# Interface edits in an antibody Fv directed at a DUF2969 protein

The surface covered by the binder combines a helix, neighbouring strands and several loops, with hydrophobic side chains set among many acidic ones. It belongs to a DUF2969 domain-containing protein from Secundilactobacillus, and the binder is an antibody Fv. All structures and binding changes described here come from computer prediction, and none is measured.

Target sequence: MSKKNRPVEVAIDEDNRDGKDVLVIKVKEKEVGVVTPTDDGGFAAKLFDDRPIRVKTQNEAVELLLSNYNLHH

Starting design: VH: EVKLEESGGGLVQPGGSMKLSCAASGFTFSDYRMNWVRQSPEKGLEWVAEIVSTEVFLAIYYAESVKERFTILRDDSKSSVYLQMNSLRAEDTGIYYCSRVPLQTSTVSLNYSDVWGAGTTVTVSS VL: DIQMTQSPTSLSASVGETVTITCRTSENANNDLTWYQQKQGKSPQVLVYNANNLEDGVPSRFSGSGSGTQYSLKINSLQPEDFGTYYCQHKYLTRYTFGGGTKLEIK

In silico complex, binder last:
Amino acid sequence: MSKKNRPVEVAIDEDNRDGKDVLVIKVKEKEVGVVTPTDDGGFAAKLFDDRPIRVKTQNEAVELLLSNYNLHH
Amino acid sequence: EVKLEESGGGLVQPGGSMKLSCAASGFTFSDYRMNWVRQSPEKGLEWVAEIVSTEVFLAIYYAESVKERFTILRDDSKSSVYLQMNSLRAEDTGIYYCSRVPLQTSTVSLNYSDVWGAGTTVTVSS
Amino acid sequence: DIQMTQSPTSLSASVGETVTITCRTSENANNDLTWYQQKQGKSPQVLVYNANNLEDGVPSRFSGSGSGTQYSLKINSLQPEDFGTYYCQHKYLTRYTFGGGTKLEIK
């Protein structure tokens, strides 16, 4: 039925790119970015080939990618 | 009192379907990710599914062994989480626990279940 | 793809003894490692999270340590109520993985 907080439905798939485990973040079947675990237990959020941004939690990485997606779409 | 209560287990034939329910009380349900974890003598504790709902997004994760056969759902208005299980197999037999995981903060990852239900038993027998 | 190996699989000890249970991960767990206790016929309960943080209400005789790929749970001055099975757990990417468990029996 309806969403209470109108959160964005996100598909998060594990993939291997260039020998590295990554999380591929998709909204409505479109890739919005990639999240890579870092050696210190954090995450790097990356839009295309732009600037990767280090964050401490997976949820923060997803929210960062969604914030940038909304600004350009 | 913080409480999680599972229901809906029972005996089912292979290929059958079953829906489990978990009712939560005593805490702010929306502050938590919700998990299903099952236990059998053969495999011990085995994670099944997680549903994450934040103010920003909704995401669902499944163990590979149950992907495309199980569906996790949550209804915050009823403080409840559900597990729809289809195409059941003998290896799905076990005790199914509902558990809650704190939402991660911006500075700390929290990836553990701090409250578990008592479990509901699912037996898939040919 | 992370494997979790607990040792020993079982352990017998007397009240008052100190015991140590280990959990080895196949890759660096970055201290994202949790210990649970499960008493016979009960659901699991968290003891330690993030390798060395004691959950509120857990007796101080329990402690966690370790880093990288090797972690330990230590129980000082073992009490009769401590018998049961102990599990470690880690989350990698989207997946939670549990160790095979260590059964602690009191002599």

Binder residues carry the prefix H: (heavy chain) or L: (light chain), and target residues carry none. Numbering is sequential along each chain and follows no antibody convention.

In the starting model, CDR-H2 forms backbone hydrogen bonds with the target loop at V8 and V10 and reaches the helix that carries N59, V62, E63 and L66. CDR-L3 lies over E14, D21, L23 and P37, and CDR-L1 meets G41. Each variant is built on, and compared with, the best design so far, called the working design.

(1) H:R33E/H:L58M is predicted to strengthen binding. The arginine in CDR-H1 has no stable target contact, whereas the glutamate hydrogen-bonds to N59 on the helix, whose amide is a natural donor to a carboxylate. In CDR-H2, methionine behaves like leucine, keeping the backbone bonds to V8 and V10 and the contact with E9. The new bond is the likelier source of the gain, although the edits are not separated. Both enter the working design.

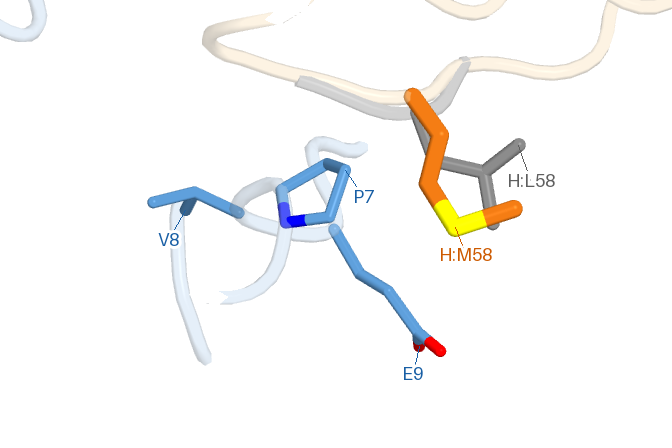
H:L58M beside P7, V8 and E9, with the old side chain in gray, the new one in orange and target residues in blue. Dashes in these pictures mark polar contacts in a single prediction; a bond that most other predictions lack is treated as absent in the text.

(2) H:S109L/L:T94Y is predicted to be deleterious. In CDR-H3, leucine turns a marginal contact with T57 into a closer one. In CDR-L3, threonine lies against E14 and hydrogen-bonds to it through both backbone and side chain, while tyrosine gives up these bonds and rests on L23. L:L93 also loses D21, though L:N30 gains D40. A bulky ring probably cannot place its hydroxyl where the short threonine meets the carboxylate. Neither edit is kept.

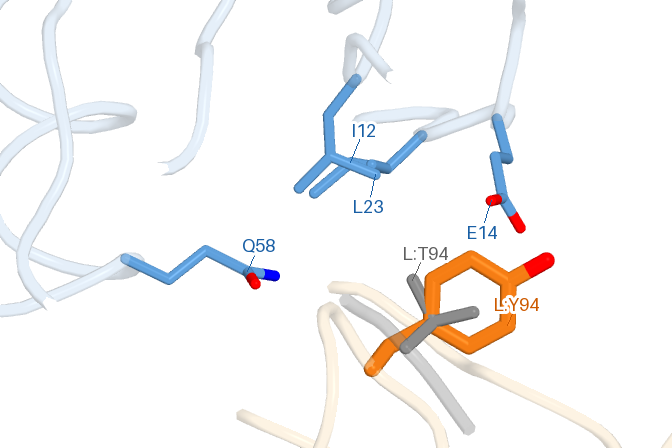
L:T94Y with target residues I12, E14, L23 and Q58.

(3) For L:N28K/L:L93A, the prediction is weaker binding, and the pair is dropped. L:N28 in CDR-L1 only grazes D39, and lysine finds no lasting partner despite the acidic loop nearby. L:L93 in CDR-L3 spans E14, D21, L23 and P37, but alanine makes only faint contacts, and the adjacent L:T94 no longer sits snugly against E14. The likely cost is the loss of a side chain large enough to cover the nonpolar surface of L23 and P37.

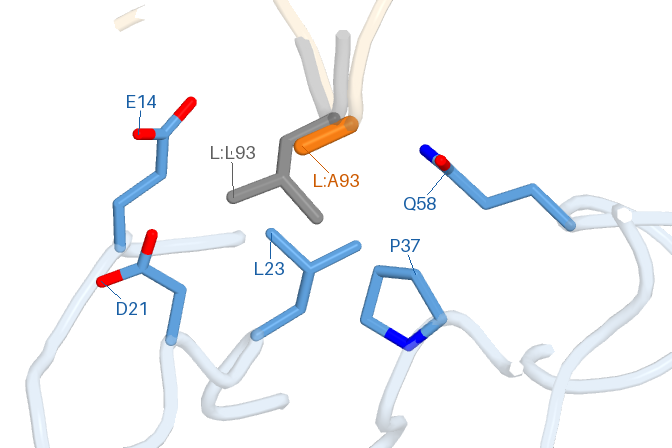
L:L93A with E14, D21, L23, P37 and Q58.

(4) H:F57Y/L:N30L is predicted to be neutral. H:F57 in CDR-H2 lies between V10 and the helix residues N59, V62, E63 and L66. Tyrosine preserves all these contacts and adds a hydrogen bond to N59. In CDR-L1, leucine keeps G41 and also reaches D39. The additions bring no net benefit, perhaps because a partly buried hydroxyl must give up water to form its bond. The working design is unchanged.

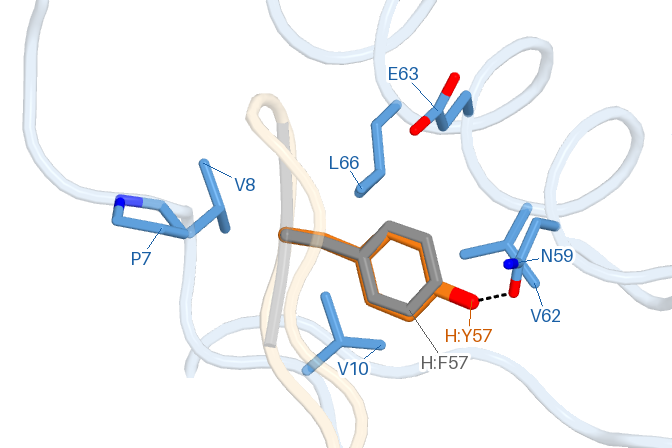
H:F57Y among V8, V10, N59, V62, E63 and L66.

(5) H:V56I/H:T107G leaves predicted binding about the same and is not adopted. In CDR-H2, isoleucine reproduces the backbone bond of valine to V8 and its contacts with E63 and L66, as suits a similar branched, hydrophobic residue. Position H:107 in CDR-H3 only skims the target around K56 and T57, with or without a side chain.

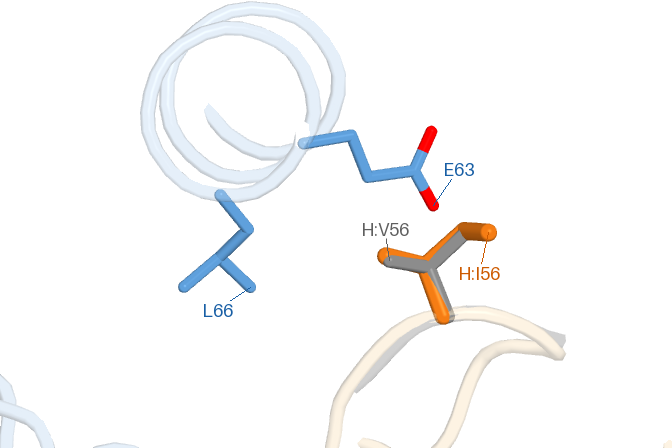
H:V56I next to E63 and L66.

(6) H:S106G/H:T107V is likewise predicted to be neutral. The serine and threonine in CDR-H3 make glancing contacts in the region of K56, T57 and E60, and their replacements stay just as loosely engaged. Both hydroxyls disappear without a net penalty, which suggests that neither holds the target. The edits are not carried forward.

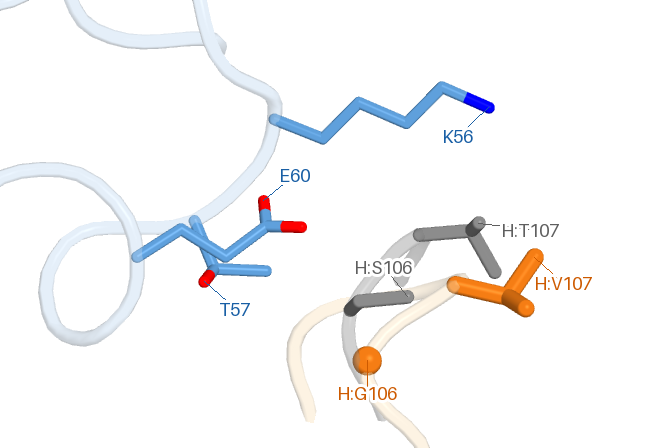
H:S106G/H:T107V near K56, T57 and E60.

(7) H:S106N/L:R95K is predicted to be beneficial. Asparagine extends further than serine and settles against E60 on the helix, a reasonable setting for a polar amide. In CDR-L3, lysine keeps the salt bridge that arginine makes with E14, though with less surrounding contact. The gain could come from the closer approach to E60 or from a better-fitting cation at E14. Both edits join the working design.

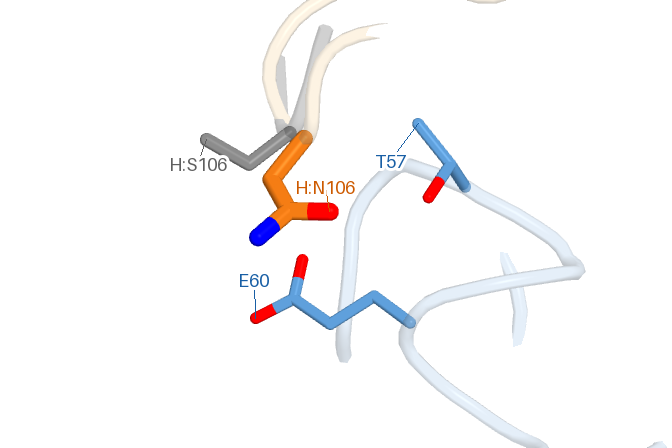
H:S106N with T57 and E60.

(8) H:F57M/H:T105L is predicted to weaken binding sharply. Methionine keeps V62, E63 and L66 but loses V10 and N59, and leucine in CDR-H3 loses the slight contact that threonine has with T57. H:N106 leaves E60 and L:N30 leaves G41. Gains elsewhere, including a hydrogen bond from H:Y61 to Q58 and a salt bridge from H:K67 to D13, do not compensate. A flexible chain probably bridges loop and helix less well than a flat ring. The variant is discarded.

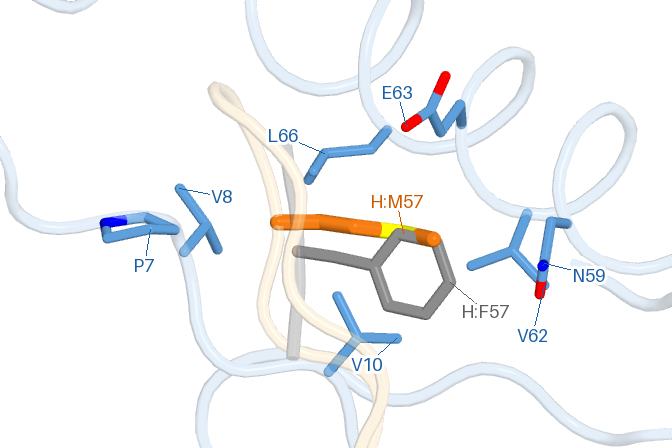
H:F57M among V8, V10, N59, V62, E63 and L66.

(9) H:S53P/H:F57I is predicted to be strongly deleterious and is set aside. The binder shifts on the target. Isoleucine touches only V8 and L66, and proline loses the faint contact of serine with P7. H:V56 loses its backbone bond to V8, H:T54 loses its hydrogen bond to E63, and H:E55 gains a backbone bond to E63 while bringing its own negative charge close to it. The missing ring, the backbone restraint of proline, or both may unseat CDR-H2.

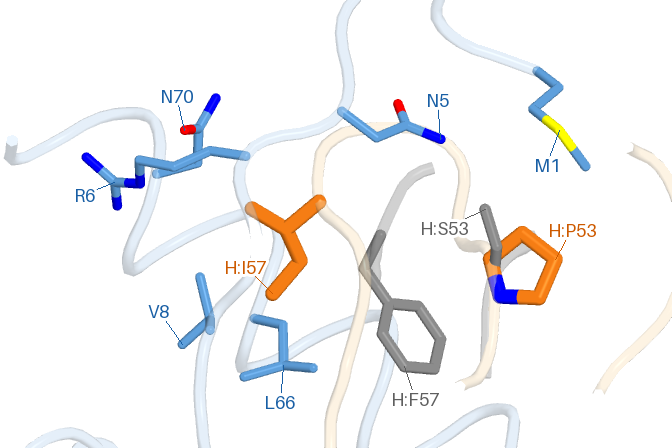
H:S53P/H:F57I, with the old binder laid onto the new pose, near N5, R6, V8, L66 and N70.

(10) With H:S53K/L:N30F, binding is predicted to strengthen. Lysine in CDR-H2 lies along P7, which serine hardly reaches, probably using the hydrocarbon part of its side chain. In CDR-L1, asparagine contacts only G41, whereas phenylalanine covers D39, D40 and G41. Glycine leaves the backbone exposed, offering a plausible resting place for a ring. Either added contact may account for the improvement, and both edits pass into the working design.

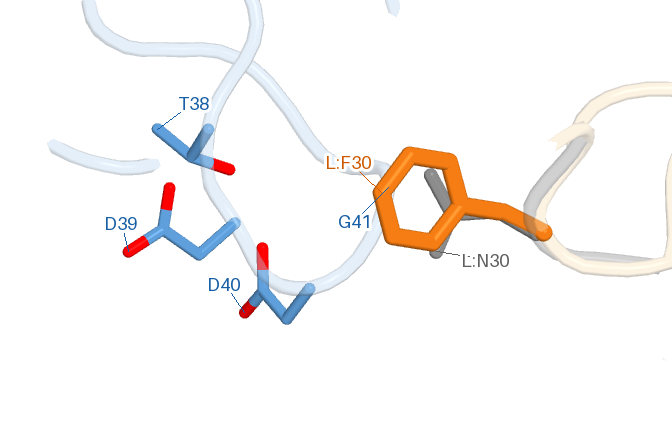
L:N30F with T38, D39, D40 and G41.

(11) H:T54V/H:V56P is predicted to weaken binding substantially. Valine in CDR-H2 touches E63 and L66 but lacks the hydroxyl with which threonine can hydrogen-bond to E63. Proline keeps a backbone bond to V8, yet exchanges E63 and L66 for N70. H:F57, though unedited, leaves N59, V62 and E63 for V8, V27 and Y69. These neighbouring residues appear to help position the ring against the helix. Neither edit is retained.

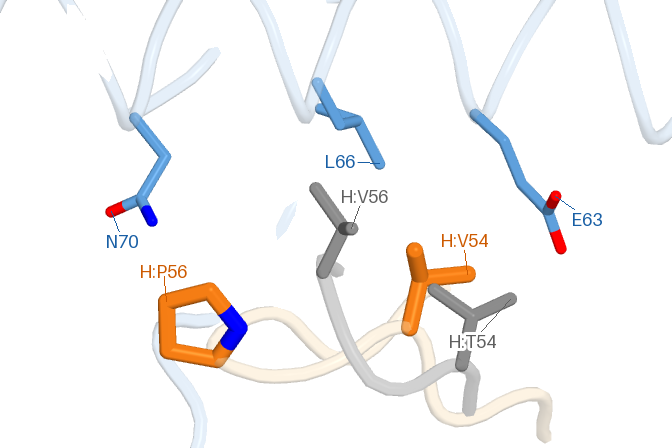
H:T54V/H:V56P, with the old binder laid onto the new pose, near E63, L66 and N70.

(12) H:F57I/L:F30Y is also predicted to be highly deleterious. Isoleucine holds V62, E63 and L66 but not V10 or N59, and H:A59 loses I12. Tyrosine in CDR-L1 keeps the contacts of phenylalanine and adds a hydrogen bond to the D39 backbone. The losses thus centre on CDR-H2, pointing to the missing ring at H:57, this time without an accompanying proline. The working design stands.

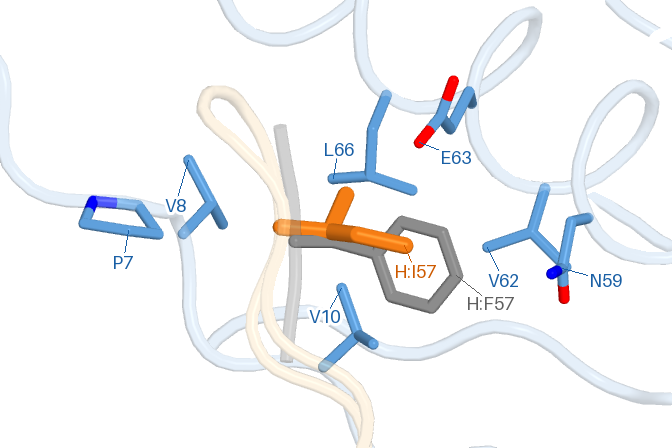
H:F57I among V8, V10, N59, V62, E63 and L66.

(13) H:M58L/L:D32S is predicted to have little effect and is not kept. Restoring leucine preserves the backbone bonds to V8 and V10 and the contact with E9, and neither residue at L:32 in CDR-L1 engages the target. Position H:58 seems to work mainly through its backbone. This supports H:R33E as the useful edit in variant 1, without proving it.

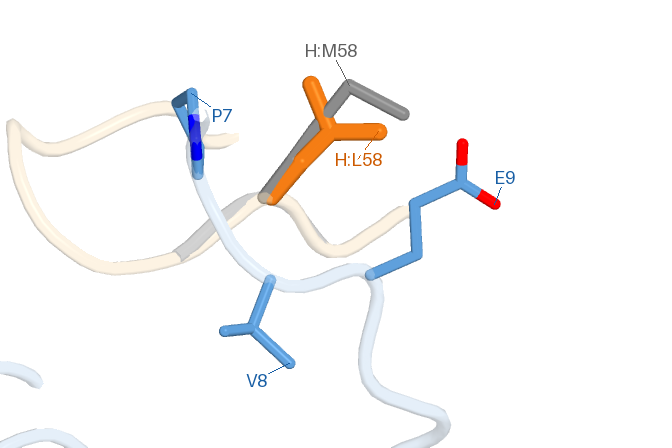
H:M58L beside P7, V8 and E9.

(14) H:F57L/H:N106E is predicted to weaken binding greatly. Leucine retains the hydrophobic partners V10, V62 and L66 but loses N59 and E63, so hydrophobicity alone appears insufficient here. Glutamate at H:106 makes only slight contact with E60, whose like charge may repel it. Both edits could contribute to the loss, and both are dropped.

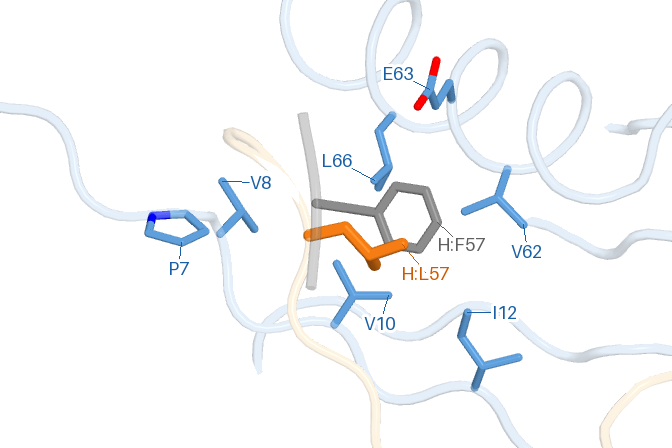
H:F57L among V10, I12, V62, E63 and L66.

(15) For H:M58L/H:N106K, the predicted effect is neutral, and the working design stays as it is. Leucine keeps the backbone bonds to V8 and V10, although the E9 contact lapses. Lysine only brushes K56, T57 and E60 and forms no salt bridge. The close contact between H:N106 and E60 therefore seems dispensable, and an opposite charge nearby does not guarantee a gain.

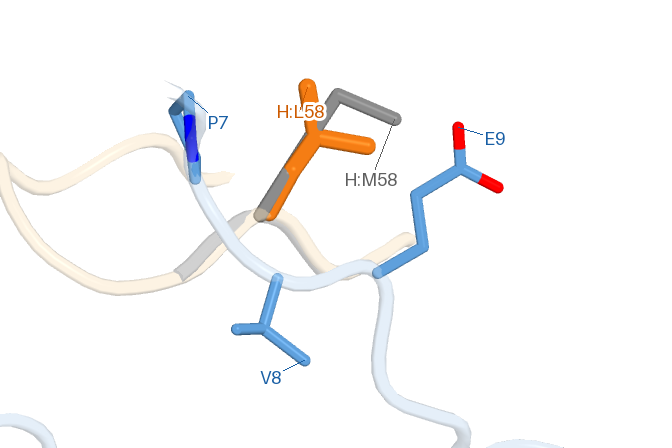
H:M58L with P7, V8 and E9.

(16) H:T105I/L:T94S is predicted to be severely deleterious. Isoleucine in CDR-H3 gains a backbone bond to T57 and contacts with E60 and E63, while H:N106 loses E60. Serine retains a hydroxyl but loses the hydrogen bonds of threonine to E14, even as L:K95 draws closer to that residue. Together with variant 2, this suggests that the branched shape of threonine helps align those bonds, although a cost from the isoleucine cannot be excluded. The pair is rejected.

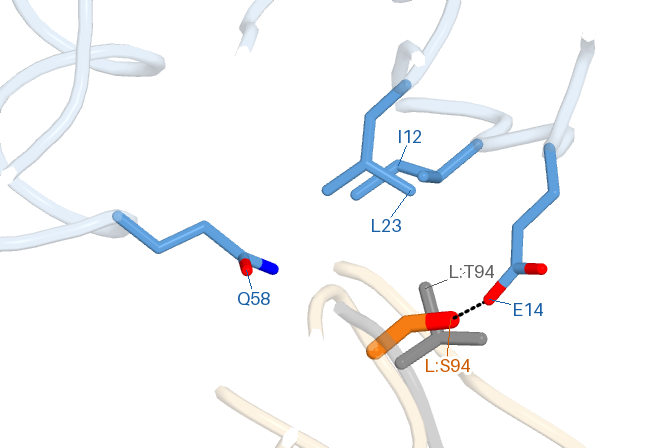
L:T94S with I12, E14, L23 and Q58.

(17) H:A59T/H:N106Y is predicted to weaken binding by a wide margin and is not adopted. Threonine in CDR-H2 contacts I12 as alanine does, and tyrosine trades the close E60 contact for slight ones with T57, E60 and E63. The contacts do not explain so large a loss, since variant 15 also gives up E60. Crowding by either larger side chain is possible.

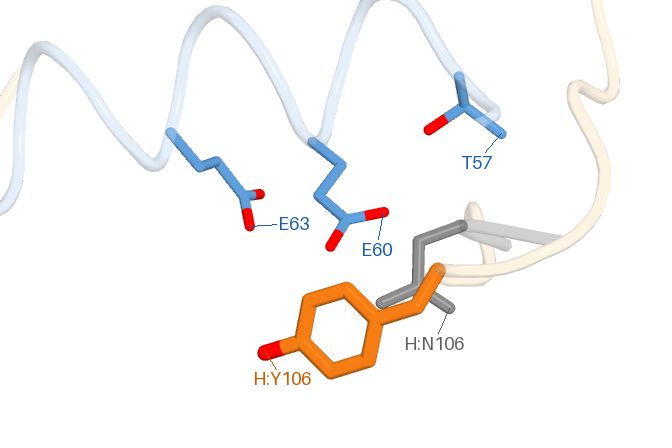
H:N106Y near T57, E60 and E63.

(18) H:E33T/H:F57N is predicted to be strongly deleterious. Threonine loses the hydrogen bond of glutamate to N59, and asparagine touches only V10, abandoning the helix. The binder moves, separating H:K53 from P7 and both H:T54 and H:V56 from E63. A small polar amide is probably a poor match for the hydrophobic surface of V62 and L66, though the lost N59 bond may add to the effect. Neither edit is kept.

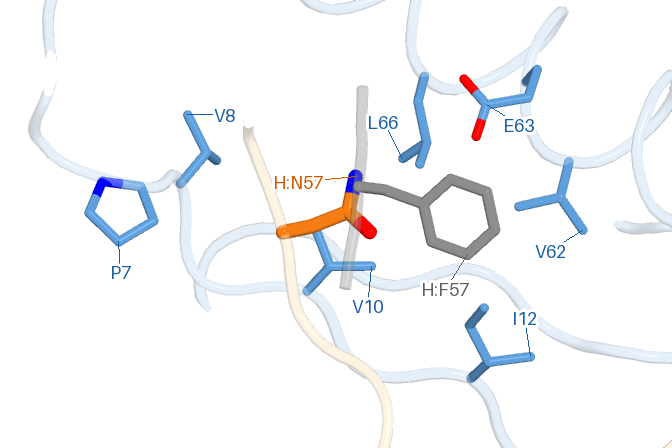
H:F57N among V10, I12, V62, E63 and L66.

The best design overall is variant 10, which carries H:R33E/H:S53K/H:L58M/H:S106N/L:N30F/L:R95K. It is predicted to bind far more strongly than the starting design, and its interface is modelled with confidence.

Final design: VH: EVKLEESGGGLVQPGGSMKLSCAASGFTFSDYEMNWVRQSPEKGLEWVAEIVKTEVFMAIYYAESVKERFTILRDDSKSSVYLQMNSLRAEDTGIYYCSRVPLQTNTVSLNYSDVWGAGTTVTVSS VL: DIQMTQSPTSLSASVGETVTITCRTSENAFNDLTWYQQKQGKSPQVLVYNANNLEDGVPSRFSGSGSGTQYSLKINSLQPEDFGTYYCQHKYLTKYTFGGGTKLEIK

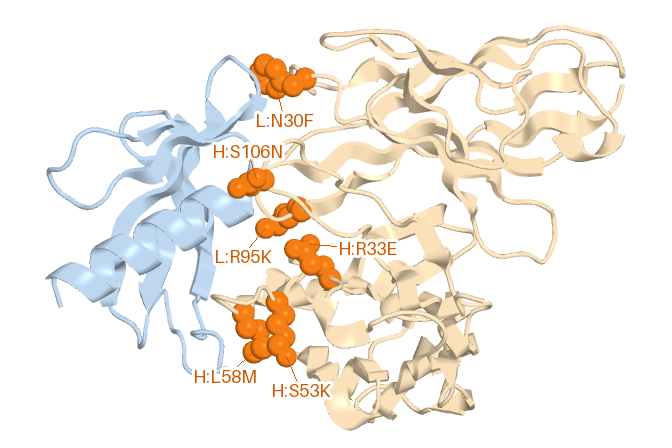
The final complex, with the target in pale blue, the binder in pale orange and the side chains that differ from the start as orange spheres.

On this target, the predictions favor an aromatic ring at H:57, spanning V10 and the helix face of N59, V62, E63 and L66. Phenylalanine and tyrosine both serve, while every variant with a non-aromatic residue there is predicted to bind far more weakly. Around the ring, they favor threonine at H:54 bonded to E63, valine or isoleucine at H:56, leucine or methionine at H:58 with its backbone paired to V8 and V10, and a small alanine against I12. On the light chain, they favor leucine at L:93 over L23 and P37, threonine at L:94 bonded to E14, and a positive charge at L:95 to pair with the same carboxylate.

The modelled gains come with glutamate at H:33 facing N59, lysine at H:53 along P7, asparagine at H:106, lysine at L:95 and phenylalanine at L:30 over D39 to G41, though each arrives as part of a pair. With the same caveat, the predictions argue against proline at H:53 or H:56, glutamate or tyrosine at H:106, and edits that loosen the hold of CDR-L3 on E14, even when new contacts appear elsewhere.